User: What is the target, and where does the binder sit on it?

Model: The target is UPF0235 protein HKL88_03175 from a Bacteroidia bacterium, possibly just one domain of it. The site spans several strands and two loops, with hydrophobic side chains among polar and charged ones.

User: Here is the target sequence: MLVIFVKVKPGASHNELHVESPNMLSVKIKAKPVDGQANRYLVDYLAEKLNISRSKITIQKGASSRMKRIALGMVQSEWDEILKKISA

And here is the starting design, a 78-residue minibinder: HNPADDYTIEELRAIIRALRARMADLERQVMAYAHMFKADPGERTPANMAEFYRLAALYFYADELKEYYKRLLAELQQ

Predicted complex (target, then binder):
Amino acid sequence: MLVIFVKVKPGASHNELHVESPNMLSVKIKAKPVDGQANRYLVDYLAEKLNISRSKITIQKGASSRMKRIALGMVQSEWDEILKKISA
Amino acid sequence: HNPADDYTIEELRAIIRALRARMADLERQVMAYAHMFKADPGERTPANMAEFYRLAALYFYADELKEYYKRLLAELQQ
């Protein structure tokens, strides 16, 4: 189980993901911040963008906050591969 | 005993406001570390990573406290 942090801006005009560091992503999502709707949208977007199952993505802390602690159901080498692909 | 009864609405609002300010400051510090790591990967030392994780932990602790006090405030406002 690998932990990363994600800073989220909901209600954006388009979805966007930036790698700030190997353990920090900045993400913009179109969903508005309403009753976990933004959290579900975020998980769906991350699953699509990282090309992994939604079941591998768990929001551990910060459900109501812009910065979130997220557990990824993978090992470091798998994450390193993903980072290479999305940074290219 | 209802813990909300230990506080006034004004006290709870002040506590929540202070926690939000702490979280904003911690977020700025966490992001500063993240930007430093991107700009200069050599700065991603064990000491700097430990500080990055410490600041993130403080952020989430403050968030948990903030949510707790928000629940107390909501109870008094019913």

How do they meet?

Model: Two binder helices lie across the target's Phe5, Met24 and Met67, flanked by its Lys7, Glu20, Lys61 and Arg66. Every effect described comes from assessing a modelled interface, so structures and outcomes alike are computed, not measured. Each step changes the parent, meaning the best design so far.

User: True or false: Phe52 to His with Glu67 to Phe would boost affinity.

Model: False; predicted affinity goes down. In helix 2, Phe52 rests against the target's Phe5, Asn23 and Met24, whereas histidine only hydrogen-bonds to Asn23. Binder position 67 goes from grazing the target's Ser64 to no stable contact. Lost hydrophobic packing is a plausible cause, but the two changes aren't separated.

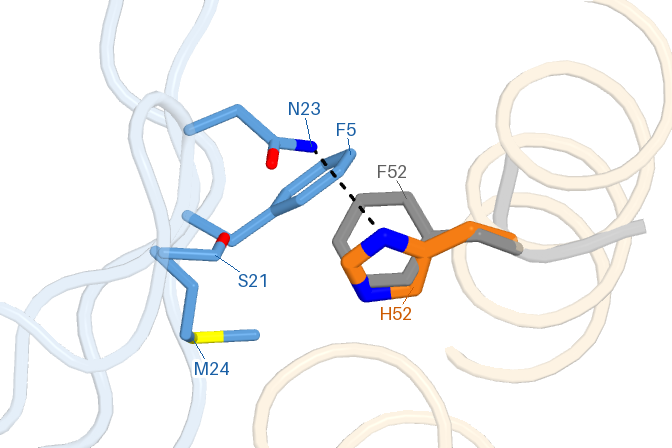
Phe52 to His near target Phe5, Asn23 and Met24, with the old side chain gray, the new one orange and target residues blue. Each close-up shows one of several predicted models, with close polar atoms joined by dashes; the text counts only contacts that most of the models share.

User: I'm deciding whether to order Asp63 to Arg. Does it bind better or worse than the parent?

Model: Far worse, by prediction. Asp63, in helix 2, hydrogen-bonds to the target's Ser65, and with arginine no reliable binding pose emerges. A long, positive side chain may be unwelcome so near the target's Lys61.

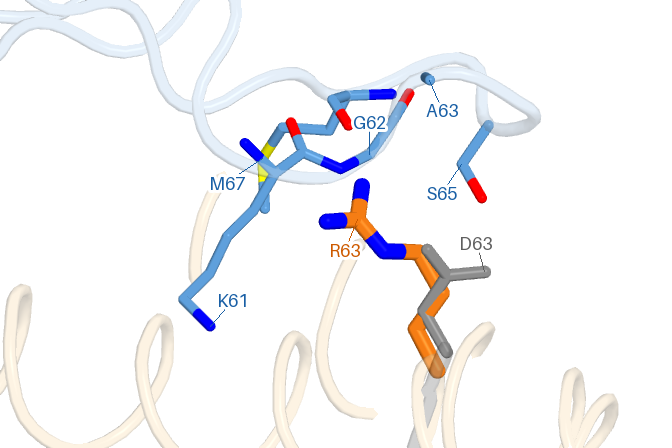
Asp63 to Arg, laid onto the parent's pose, near target Lys61, Gly62 and Ser65.

User: If the parent acquires His35 to Arg, which way does binding move?

Model: Probably nowhere; predicted binding stays flat. His35, in helix 1, hydrogen-bonds to the target's Glu20, while arginine only brushes it despite their opposite charges. That bond seems dispensable.

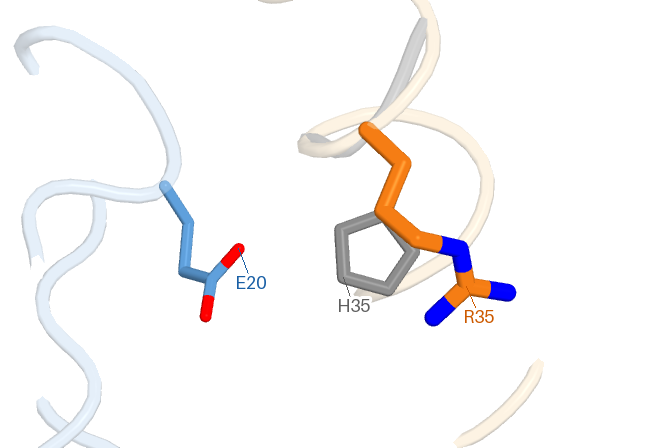
His35 to Arg beside target Glu20.

User: Is Phe52 to Tyr worth pursuing?

Model: Not for binding, which is predicted to be unchanged. Tyrosine keeps contact with the target's Phe5 and Asn23, adds a hydrogen bond to Asn23 and loses Met24. Histidine makes that bond too, so staying against Phe5 may be what matters.

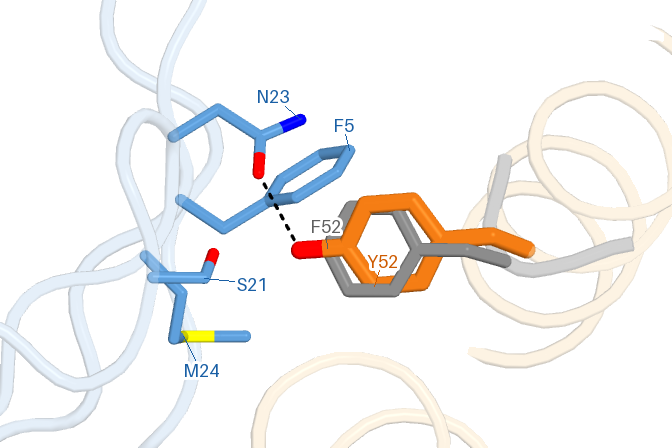
Phe52 to Tyr near target Phe5, Asn23 and Met24.

User: Does Ala56 to Leu with Glu64 to Asp lose or gain affinity?

Model: Neither, in the prediction. Both sit in helix 2. Ala56 touches the target's Phe5, and leucine also reaches Met24 and Met67, but the binder's Val30 and Ala34 lose their hold on those methionines. Asp64 retains the salt bridge to the target's Lys61. The gains and losses may cancel.

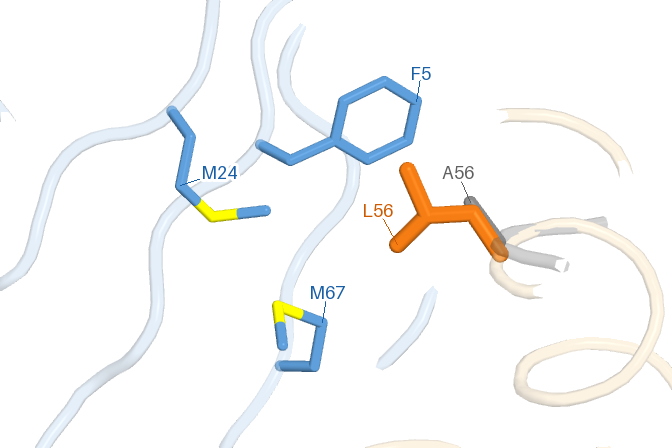
Ala56 to Leu among target Phe5, Met24 and Met67.

User: True or false: Asp63 to His would raise affinity.

Model: False; modelled affinity falls. Histidine trades the hydrogen bond to the target's Ser65 for one to Ser64 and lies against both serines. Meanwhile, the binder's Glu64 loses its salt bridge to the target's Lys61. Together with the arginine result, this suggests the spot prefers a small, acidic side chain.

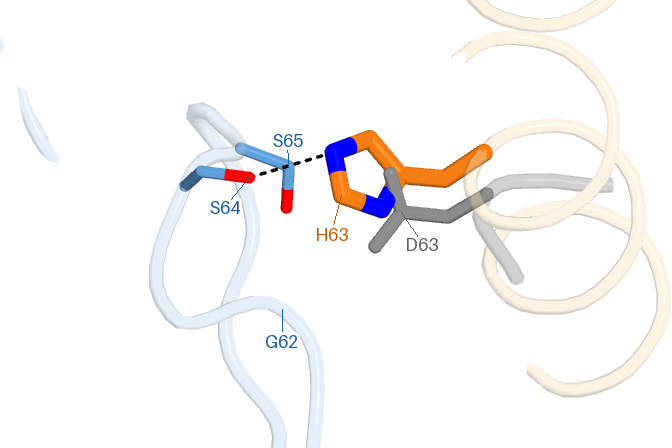
Asp63 to His near target Gly62, Ser64 and Ser65.

User: Would Glu27 to Leu bind better or worse than the parent?

Model: Better; predicted binding improves, and this becomes the parent. Glu27, in helix 1, forms salt bridges with the target's Lys7 and Arg66. Leucine gives up both and nestles against Arg66 and Met67. The binder's Tyr59 takes over from Asp63 in hydrogen-bonding to the target's Ser65, and its Arg44 gains a bond to the target's Asn23. Exposed salt bridges compete with water, so covering nonpolar surface may be worth more here.

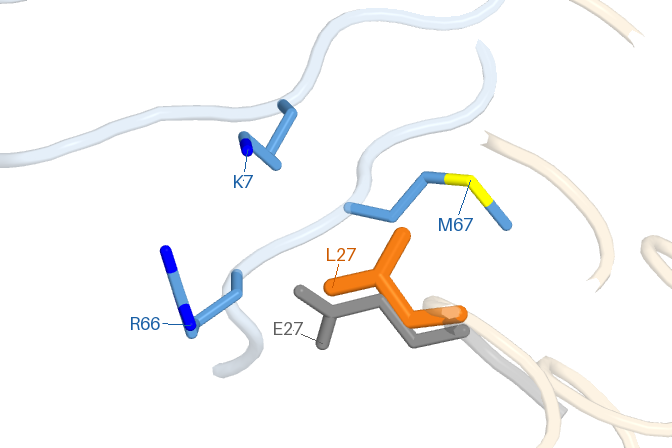
Glu27 to Leu near target Lys7, Arg66 and Met67.

User: Suppose the parent acquires Ala34 to Arg and Phe60 to Glu. Where does binding go?

Model: Sharply downward, most likely, with no dependable pose predicted. Ala34, in helix 1, fits against the target's Glu20 and Met24. Phe60, in helix 2, covers the target's Phe5, Lys61, Gly62 and Met67 through Arg69. Both changes put charge into a packed region, where shedding water is costly, and either could be responsible.

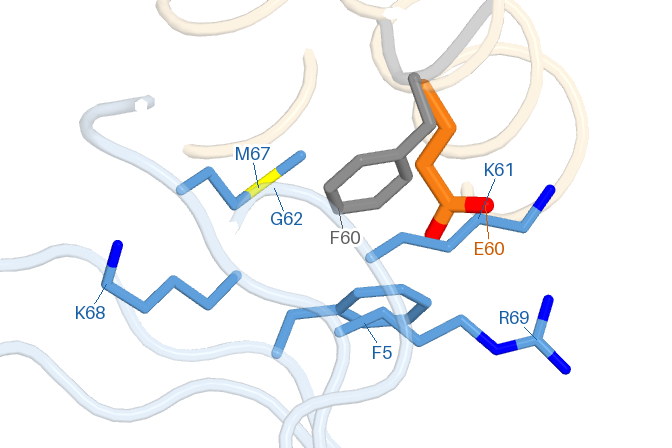
Phe60 to Glu, laid onto the parent's pose, near target Phe5, Lys61, Met67 and Arg69.

User: Is Ala56 to Arg worth pursuing?

Model: No, it is predicted to bind far worse. Alanine sits against the target's Phe5, and the arginine variant finds no convincing pose. This hydrophobic spot probably cannot accommodate so much bulk and charge.

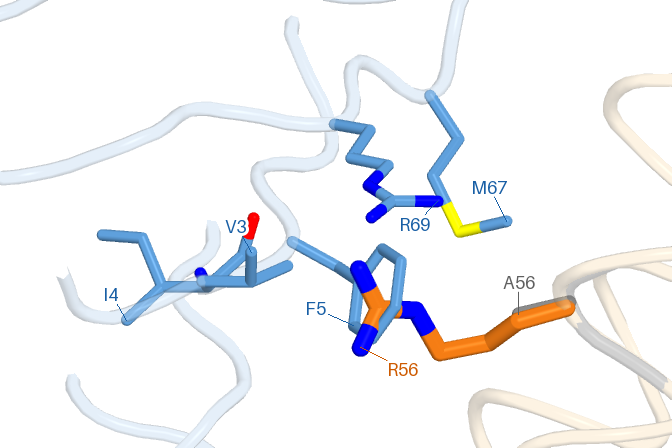
Ala56 to Arg, laid onto the parent's pose, near target Phe5, Met67 and Arg69.

User: Does Arg44 to His gain or lose affinity?

Model: Neither gain nor loss is expected. From the loop between the helices, Arg44 leans on the target's Pro22 and hydrogen-bonds to Asn23. Histidine makes no lasting contact, so these peripheral interactions appear to add little.

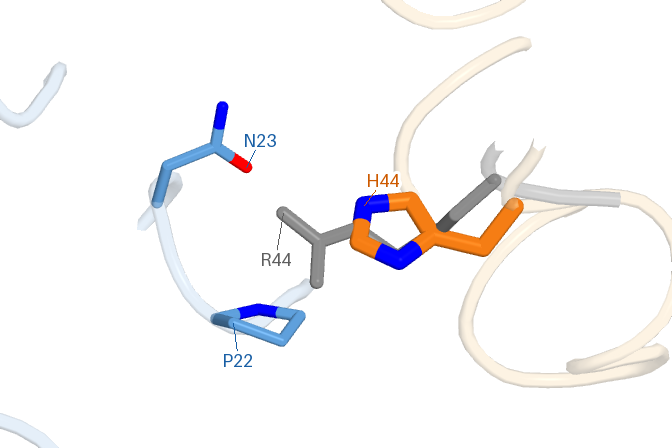
Arg44 to His near target Pro22 and Asn23.

User: True or false: Ala56 to Leu on its own would boost affinity.

Model: False; predicted affinity drops steeply. Leucine again reaches beyond the target's Phe5 to Met24 and Met67, while the binder's Val30 and Ala34 lose their contacts, which suggests crowding. Yet a similar trade is neutral alongside Glu64 to Asp on the earlier parent, and the contacts don't explain the difference.

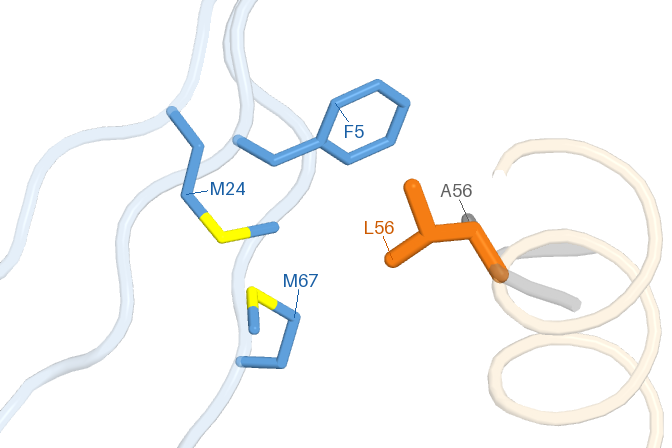
Ala56 to Leu against target Phe5, Met24 and Met67.

User: And if I order Glu64 to Asp alone, is it better or worse?

Model: Neither; predicted binding is about the same. The shorter acid still forms the salt bridge with the target's Lys61, so either length seems to serve.

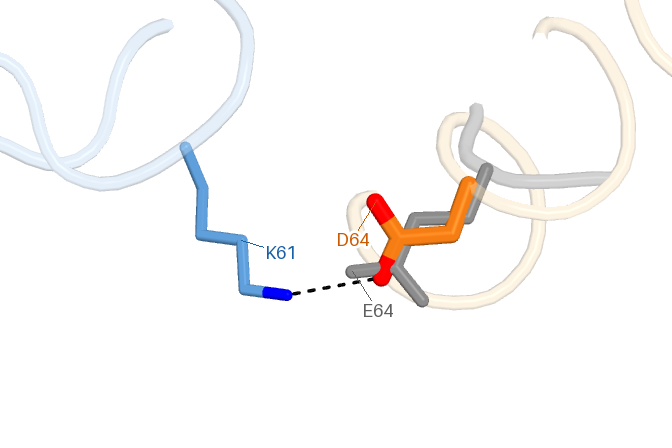
Glu64 to Asp beside target Lys61.

User: If the parent acquires Phe37 to Ile and Lys38 to Gly, which way does binding move?

Model: Upward, by prediction, and this is the new parent. Both lie near the end of helix 1. Isoleucine touches the target's Ser21, as phenylalanine does. Lys38 lies along the target's Glu20 and hydrogen-bonds to the backbone of Val19, whereas glycine only skims Glu20 and Ser21. The binder's Phe52 also regains contact with the target's Met24. Less bulk may let the helices settle better, though neither change can be credited alone.

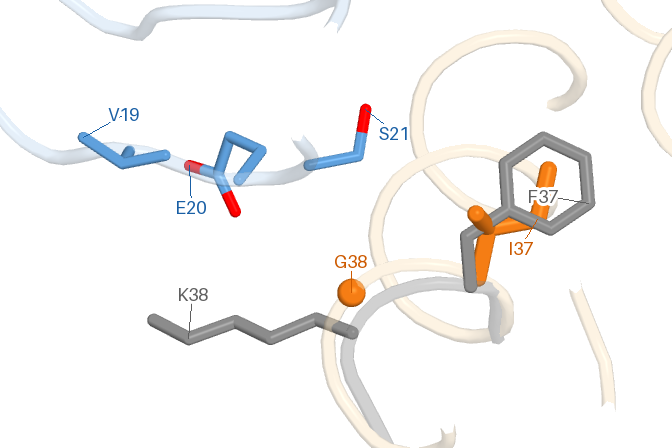
Phe37 to Ile and Lys38 to Gly near target Val19, Glu20 and Ser21.

User: Is Met31 to Lys worth pursuing?

Model: No, it is expected to bind worse. Met31, in helix 1, lies across the target's Lys7, Glu20 and Met24. Lysine gains a salt bridge to Glu20 but loses Met24 and brings its positive charge close to Lys7. Repulsion and lost packing probably outweigh the new bridge.

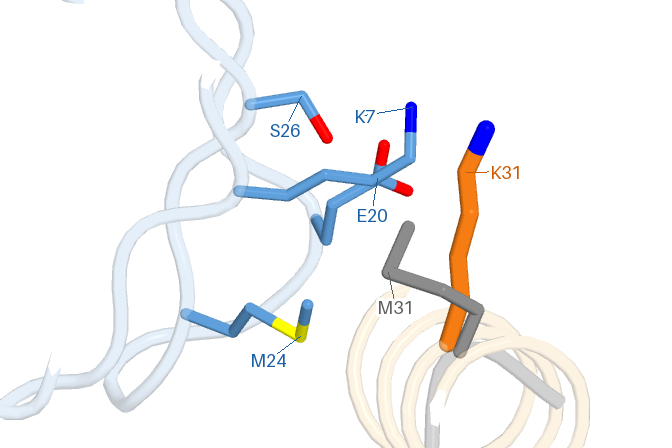
Met31 to Lys among target Lys7, Glu20 and Met24.

User: Does Met49 to Tyr with Glu64 to Asp lose or gain affinity?

Model: Neither, as modelled. In helix 2, Met49 hardly reaches the target's Asn23, while tyrosine rests on it, and Asp64 keeps the bridge to the target's Lys61. The binder's Arg44 loses its bond to Asn23 and its Met31 slips off the target's Met24, perhaps offsetting the added contact.

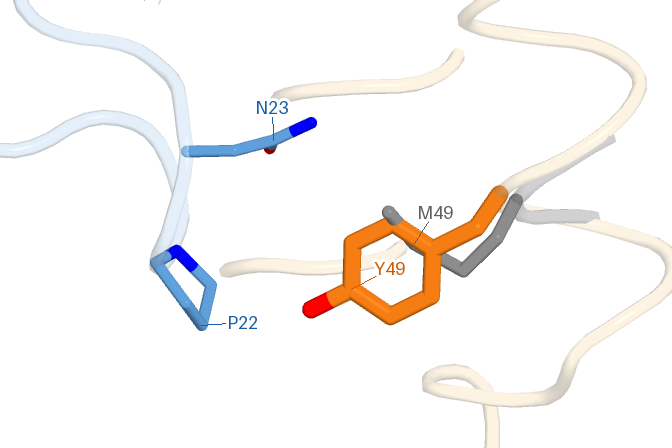
Met49 to Tyr near target Pro22 and Asn23.

User: True or false: Met31 to Leu with Asp63 to Ser would boost affinity.

Model: False; predicted affinity falls sharply, and no credible pose remains. Branched leucine may fit poorly where flexible methionine spans the target's Lys7, Glu20 and Met24. Asp63 only grazes the target's Gly62 and Ser65 in this parent, but its charge could still matter, so the cause is unresolved.

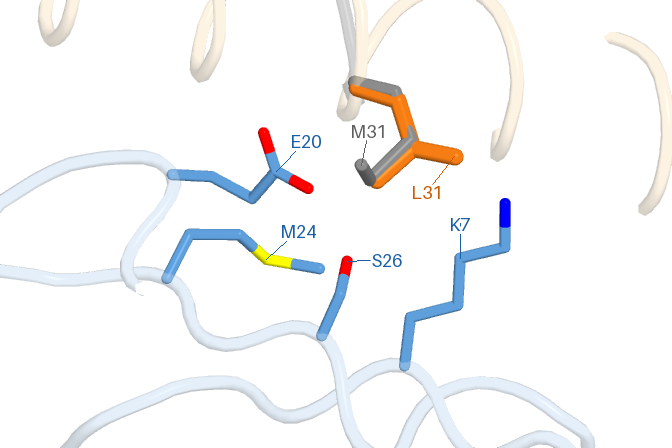
Met31 to Leu, laid onto the parent's pose, near target Lys7, Glu20 and Met24.

User: I'm considering Tyr53 to Asp. Does it bind better or worse?

Model: Neither; the prediction is about level. Tyr53, in helix 2, touches the target's Phe5 and hydrogen-bonds to Asn23. Aspartate scarcely reaches Phe5, and the binder's Arg44 loses its bond to Asn23 as well. Neighboring binder residues may cover Phe5 well enough without it.

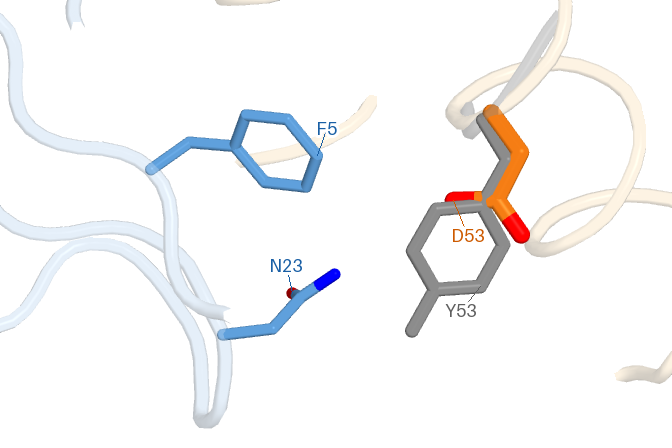
Tyr53 to Asp near target Phe5 and Asn23.

User: Which design is best overall?

Model: The one carrying Glu27 to Leu, Phe37 to Ile and Lys38 to Gly. It is predicted to bind far better than the start, with a confidently modelled interface. Its sequence is: HNPADDYTIEELRAIIRALRARMADLLRQVMAYAHMIGADPGERTPANMAEFYRLAALYFYADELKEYYKRLLAELQQ

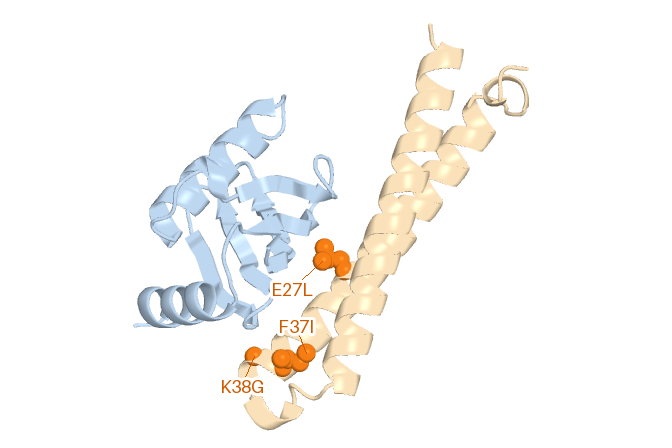
The final complex, with the target pale blue, the binder pale orange and side chains that differ from the start as orange spheres.

User: What does this target want from a binder?

Model: The predictions favor a snug, mostly nonpolar face over the target's Phe5, Met24 and Met67. On the binder, that means leucine at 27, flexible methionine at 31, a large aromatic at 52 and little bulk at 56. Val30, Ala34, Tyr59 and Phe60 complete the face, though none is tested alone. The smaller Ile37 and Gly38 are favored as a pair.

At the edge, the predictions favor keeping Asp63 and accept either acid at 64, opposite the target's Lys61. Binder positions 35, 44, 49 and 53 tolerate the replacements tried. The things to avoid are charge or extra bulk in the packed center, larger residues at 63, and a positive charge beside the target's Lys7, even when it brings a new salt bridge.